Engineer: The site on this DUF2794 domain-containing protein from Rhodospirillales combines an exposed strand edge, which needs backbone hydrogen bonds, with a helix face mixing nonpolar and polar side chains. One minibinder has to complement both.

The target sequence: MAQVIRLADRKKRGAPVYFNRAELNALLAVYSRFVAKGEWRDYGIAHEPGMARFSVHRHTHETAQYTVVKLAPRGPNAAPEYLLFEGDKRIRRSTSLLDLLNLFDKPVRLISS

The starting binder, 68 residues long: DAFESLRVRLFPSPDSVEVILEARLGDRVVEVARERMARSALGSPSALFRTFQRLYERYERERERERQ

The two are predicted to dock like this:
Amino acid sequence: MAQVIRLADRKKRGAPVYFNRAELNALLAVYSRFVAKGEWRDYGIAHEPGMARFSVHRHTHETAQYTVVKLAPRGPNAAPEYLLFEGDKRIRRSTSLLDLLNLFDKPVRLISS
Amino acid sequence: DAFESLRVRLFPSPDSVEVILEARLGDRVVEVARERMARSALGSPSALFRTFQRLYERYERERERERQ
């Protein structure tokens, strides 16, 4: 039983989902603008099986105003998917994080109202 | 002992911001590191990223030290 911890066990334990450096930089670019405006305050990062989450909060003890989720690819050739939540509502999905975050880079464009 | 989540909390004052890294370990939240940064640096994603990376690195060192 001393050999139960093997490379296979380490391999399974070593496959969490992470935001890479470019992804974190993009997320923090949006965050820093909204913190500077006084609209957001805290952020959180969480790891779960199959996903990573980046959340922003208006106040320290409130639920997240927005959450970005990165889903693990489902196969060796699959691209990661990114989801954007406002509160509990999924409002956007994309395979491009920058495309997902472009919503924050520009005013909401109202075509008809 | 894997952490479940991290949270960066900001406590601004007129000239500076205290940046506190908290980690959730099981059912409790602990402060693992903090830094003070200039308030003007809040408009810099690279400064925020570097501050977070420094705080996270301190957390990793403290975790490793407590294991031994």
């Amino acid at each position: 039983m001393a050999q139960v911890i093997r490379l296979a066990d380490r391999k399974k334990r070593g496959a969490p989902v992470y935001f890479n450096r470019a992804e974190l930089n993009a997320l923090l670019a949006v965050y820093s603008r909204f913190v500077a405006k006084g609209e957001w305050r805290d952020y959180g990062i969480a790891h779960e099986p199959g996903m990573a989450r980046f959340s922003v909060h208006r106040h320290t003890h409130e639920t997240a105003q927005y959450t970005v989720v990165k889903l693990a690819p489902r196969g060796p050739n699959a691209a990661p998917e990114y989801l954007l939540f406002e509160g509990d509502k999924r409002i956007r999905r994309s395979t491009s994080l920058l495309d997902l975050l472009n919503l924050f880079d520009k005013p909401v464009r109202l075509i008809s109202s | 002992d894997a952490f479940e989540s991290l949270r960066v909390r900001l406590f601004p004052s007129p000239d500076s911001v205290e940046v506190i890294l908290e980690a959730r370990l099981g059912d409790r939240v602990v402060e693992v590191a903090r830094e003070r940064m200039a308030r003007s640096a809040l408009g810099s994603p690279s400064a925020l990223f570097r501050t977070f990376q420094r705080l996270y690195e301190r957390y990793e060192r403290e975790r490793e030290r407590e294991r031994q």

How do they fit together?

Analyst: All structures and outcomes here come from prediction, so real binding may differ. The binder's first strand pairs with the target strand around Y43 and I45, while its second helix lies against the target helix running from R21 to A36.

Engineer: What does the mutation R7T do to the binder?

Analyst: The variant is predicted to bind worse. R7, on the first strand, forms a salt bridge with target D42, lies against H57 and hydrogen bonds to the backbone of T60. Threonine is short and uncharged, so it probably cannot replace those interactions, although this variant's placement is too uncertain to assign contacts.

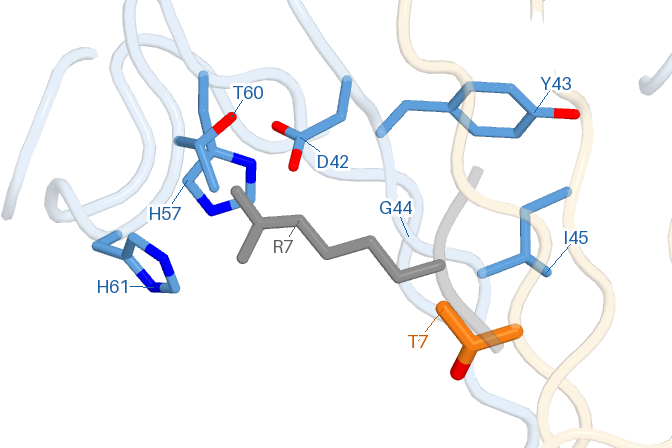
R7T near target D42, H57 and T60, with the old side chain gray, the new one orange and target residues blue. Throughout, dashed lines are the polar contacts of just the one model drawn; the description keeps to bonds found in a majority of the models.

Engineer: And L10F, further along that strand?

Analyst: The score is essentially unchanged. Leucine touches target V35 and R41, with backbone hydrogen bonds to R41 and D42, whereas phenylalanine only grazes Y31, R41 and D42. The binder shifts and loses the R7 salt bridge, but its L6 gains target I45 and its F52 gains S32, which may compensate. The starting design remains the parent sequence.

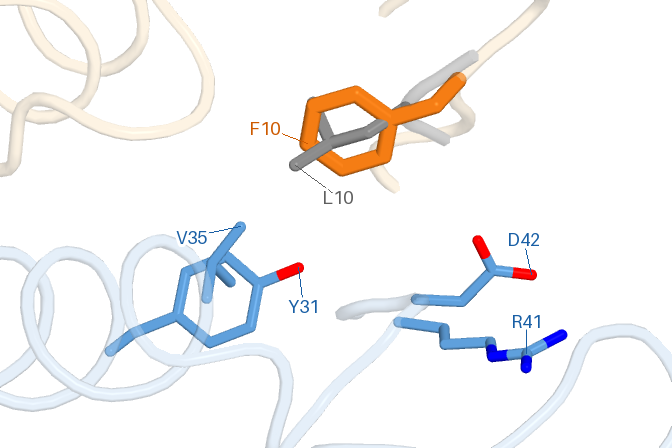
L10F with target Y31, V35, R41 and D42.

Engineer: What about the same substitution at position 6, L6F?

Analyst: The modelled interaction gets stronger. Leucine here contributes backbone pairing with target I45. Phenylalanine preserves that and adds side-chain contact with Y43 and I45, so the larger ring plausibly covers nonpolar surface that leucine leaves open. L6F enters the parent sequence.

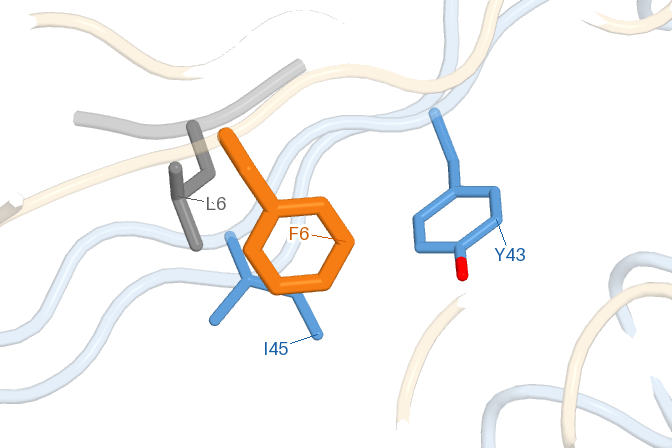
L6F beside target Y43 and I45.

Engineer: How does L42M+F52A compare with that?

Analyst: It is far inferior by the score. In the binder's first helix, both leucine and methionine at 42 merely brush target V35 and A36. In the second, F52 rests against target L28, Y31 and Y43, while alanine hardly reaches Y43. Lost nonpolar packing is a likely cause, but the two mutations cannot be separated.

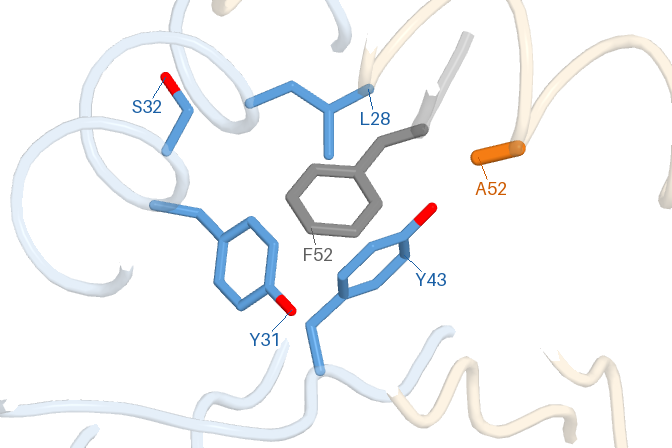
F52A with target L28, Y31, S32 and Y43.

Engineer: What happens with D1Y, at the N-terminus?

Analyst: It is predicted to be harmless, with no benefit either. Neither aspartate nor tyrosine makes lasting contact with the target from this loop, so the ring seems to have nothing to bury itself against. D1 stays.

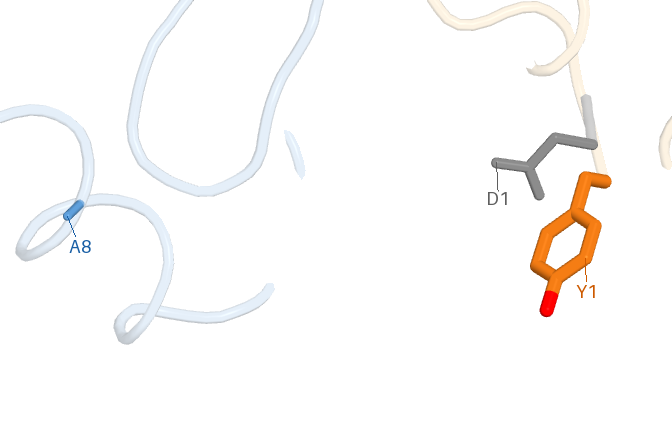
D1Y with target A8.

Engineer: And E60D, in the second helix?

Analyst: The modelled interface holds about level. Glutamate only skims target R21, and the shorter aspartate has no persistent partner. The opposite charges look like a useful pair, but such a marginal contact apparently contributes little. The parent sequence keeps E60.

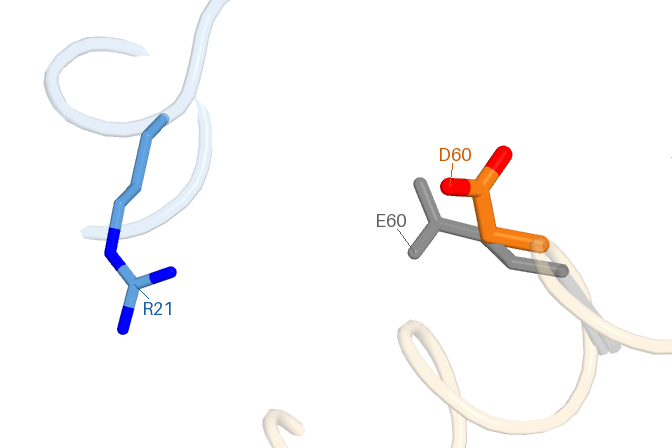
E60D near target R21.

Engineer: What comes of P12I+Y56L?

Analyst: This variant is predicted to bind better, and both mutations are carried forward. P12 on the first strand touches target R41, and Y56 on the second helix touches L24, yet neither replacement keeps a steady contact. The binder instead repositions: its F3 gains target E48, L48 gains Y31 and F52 gains I45, while S5 loses A46, F6 loses side-chain contact with I45 and F49 loses N25. The benefit may lie in that altered fit, and neither mutation can be credited alone.

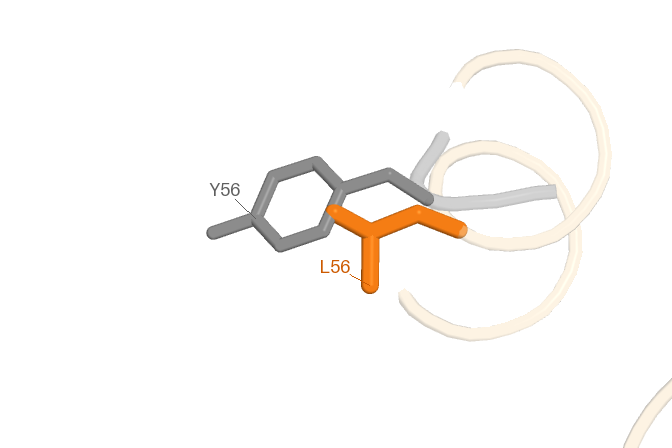
Y56L, with the old binder overlaid on the new pose and no target residue near enough to draw.

Engineer: How does L10W fare on this parent sequence?

Analyst: The modelled interface deteriorates sharply. L10 now sits against target Y31. Tryptophan hydrogen bonds to Y31 and the R41 backbone and touches V35 and R41, which looks attractive locally. However, binder R7 loses packing with target D42, F3 with E48 and L48 with Y31, while other contacts form. With phenylalanine tolerated earlier, the still larger indole may be too bulky to fit without disturbing its surroundings.

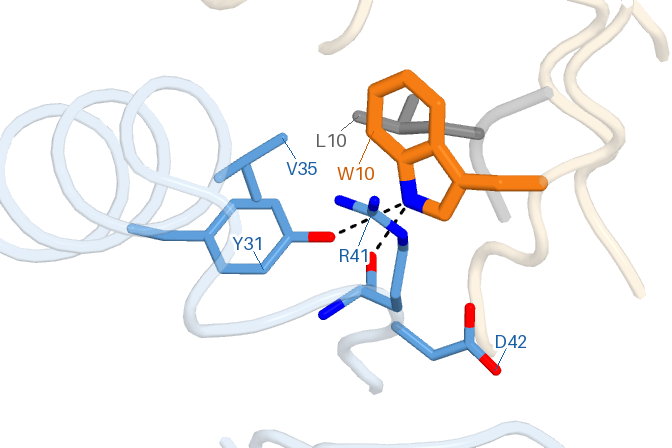
L10W among target Y31, V35, R41 and D42.

Engineer: What does F52H do?

Analyst: Predicted binding stays about the same. Phenylalanine contacts target I45, whereas histidine lies against L28 and Y43 and hydrogen bonds to Y43. Elsewhere, gains such as backbone pairing of binder L10 with target R41 come with lost contacts at A29 and S32. The new hydrogen bonds may only offset those losses and the cost of burying a polar ring. The mutation is not kept.

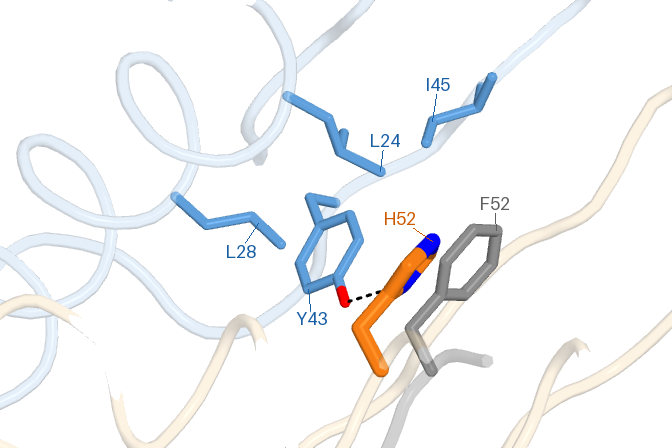
F52H with target L24, L28, Y43 and I45.

Engineer: And E4L, near the start of the first strand?

Analyst: The modelled interaction becomes much weaker. Both residues pair through their backbone with target H47, so the contacts do not explain the drop. Glutamate's charge or polarity may matter here, but that is conjecture.

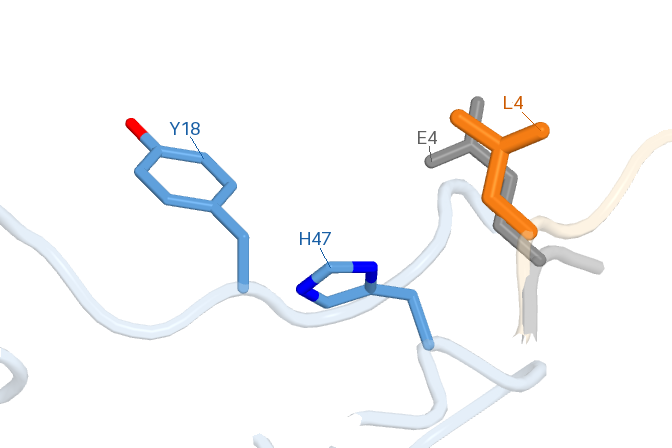
E4L near target Y18 and H47.

Engineer: What does R7T do now that the parent sequence has changed?

Analyst: It is predicted to be very harmful. Arginine again supplies the salt bridge to target D42, contact with H57 and a hydrogen bond to the T60 backbone. Threonine only brushes D42, Y43 and G44. Losses in both backgrounds suggest that this position needs arginine's reach and positive charge.

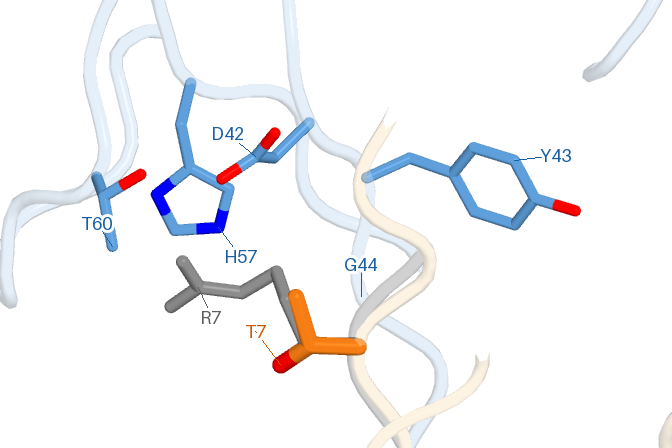
R7T with target D42, Y43, G44, H57 and T60.

Engineer: What about its neighbour, with V8E?

Analyst: That variant is predicted to bind far worse. Valine pairs with the backbone of target Y43 and also rests against that residue. With glutamate, the binder cannot be placed reliably. A likely reason is that a nonpolar, beta-branched residue well suited to strands gives way to a charge that is costly to bury.

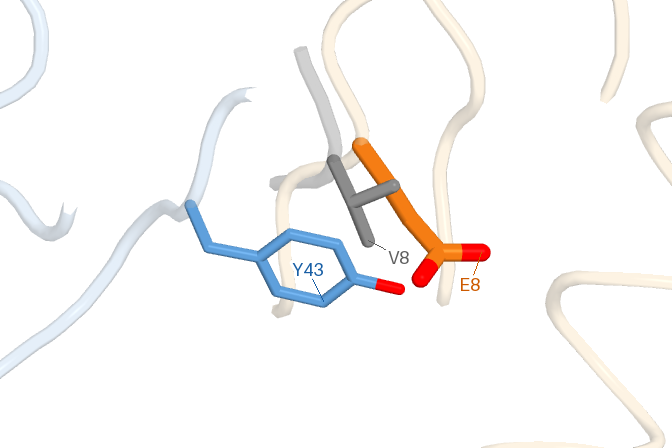
V8E beside target Y43, with the variant overlaid on the earlier design's pose.

Engineer: How does L10E turn out?

Analyst: By the score, it is greatly inferior. Leucine's contact with target Y31 gives way to a faint touch on V35. The binder shifts, gaining some helix contacts while its R7 loses target H57, P45 loses A29 and L48 loses Y31. Together with the phenylalanine and tryptophan results, this suggests that position 10 prefers a nonpolar side chain of limited size.

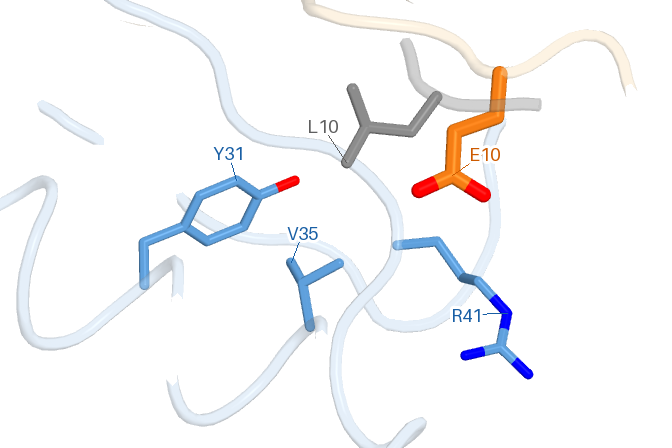
L10E with target Y31, V35 and R41.

Engineer: And S44D, in the loop between the binder's helices?

Analyst: The modelled interaction weakens. Serine and aspartate both make only glancing contact with target S32, so the contacts offer no clear explanation. A charge so near the interface might be unwelcome. S44 stays.

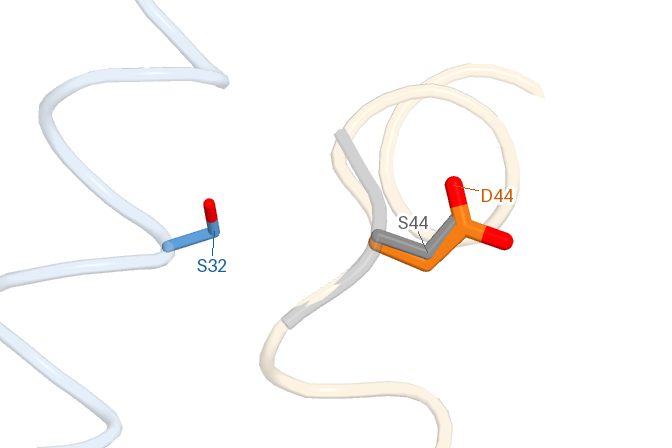
S44D next to target S32.

Engineer: What is the effect of F52L?

Analyst: The modelled interface improves, and the mutation joins the parent sequence. Phenylalanine's contact with target I45 is exchanged for leucine's with Y43, and binder F3 gains backbone pairing with H47. Leucine may fill this space while letting the strands align better. Histidine also reaches Y43 without a net gain, so leucine's shape or nonpolar character probably matters too.

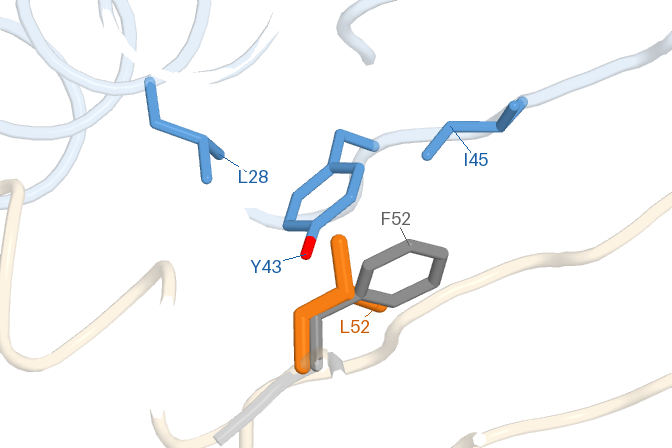
F52L with target L28, Y43 and I45.

Engineer: What about A2S, in the N-terminal loop?

Analyst: It is predicted to be harmful. Alanine lightly touches target A46, H47 and E48, while serine makes no stable contact. Binder E4 also loses a side-chain hydrogen bond to H47 that this parent sequence has. The mutation may unsettle the start of the paired strand, and A2 is retained.

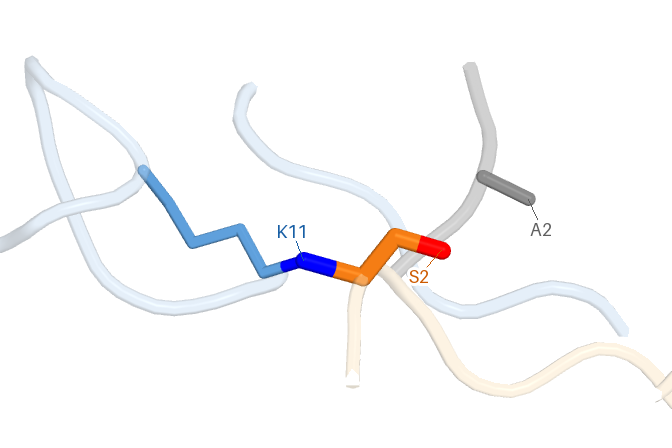
A2S and target K11, with the old binder overlaid on the new pose.

Engineer: How does E4T+F6L fare?

Analyst: The modelled interaction gets far weaker. Threonine keeps the backbone pairing with target H47 but lacks glutamate's additional hydrogen bond. Leucine keeps the pairing with I45 and even adds side-chain contact there. The binder shifts, and despite some new contacts, its F3 loses target P16 and the pairing with H47, while R7 loses packing with D42. Earlier single mutations favor both E4 and F6, so either change could contribute.

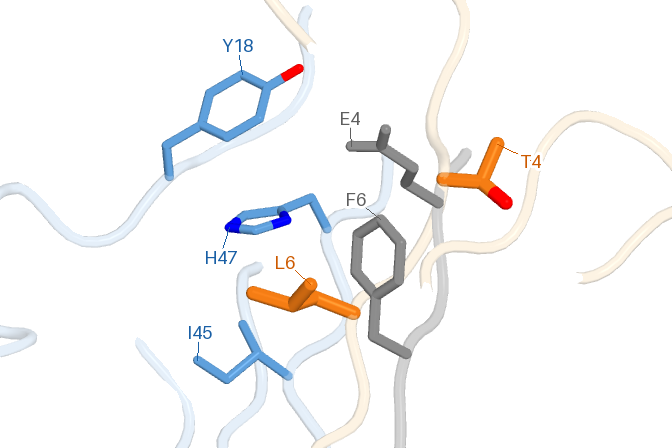
E4T+F6L with target Y18, I45 and H47.

Engineer: Which design is best overall?

Analyst: The one carrying L6F+P12I+Y56L+F52L. It is far superior to the start by the score, and its interface is predicted with confidence.

Its sequence: DAFESFRVRLFISPDSVEVILEARLGDRVVEVARERMARSALGSPSALFRTLQRLLERYERERERERQ

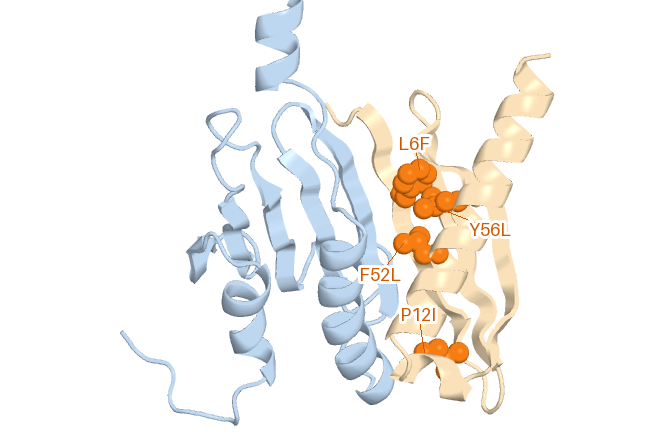
The final complex, with the target pale blue, the binder pale orange and side chains that differ from the start as orange spheres.

Engineer: So what does this target want from a binder?

Analyst: The predictions favor a strand that pairs with target H47, I45 and Y43 through binder F3, E4, F6 and V8. Along it, they prefer glutamate at 4, phenylalanine over leucine at 6, valine at 8 against Y43, and arginine at 7 for the salt bridge with D42. Position 10 suits leucine and, in the starting background, tolerates phenylalanine.

Beside the strand, they favor a largely nonpolar helical surface. Binder L42 meets target V35 and A36, P45 meets A29 and S32, L48 meets Y31 and S32, and F49 covers R21, L24 and L28, though these roles rest on modelled contacts rather than isolated mutations. At 52, leucine against Y43 is preferred to either ring. Isoleucine at 12 and leucine at 56 are supported only as a pair.

The predictions argue against acidic residues at 8, 10 and 44, tryptophan at 10, threonine at 7, leucine at 4 and serine at 2, and less certainly against alanine at 52. They favor side chains that preserve the fit of strand and helices together, even over those that make more contacts of their own.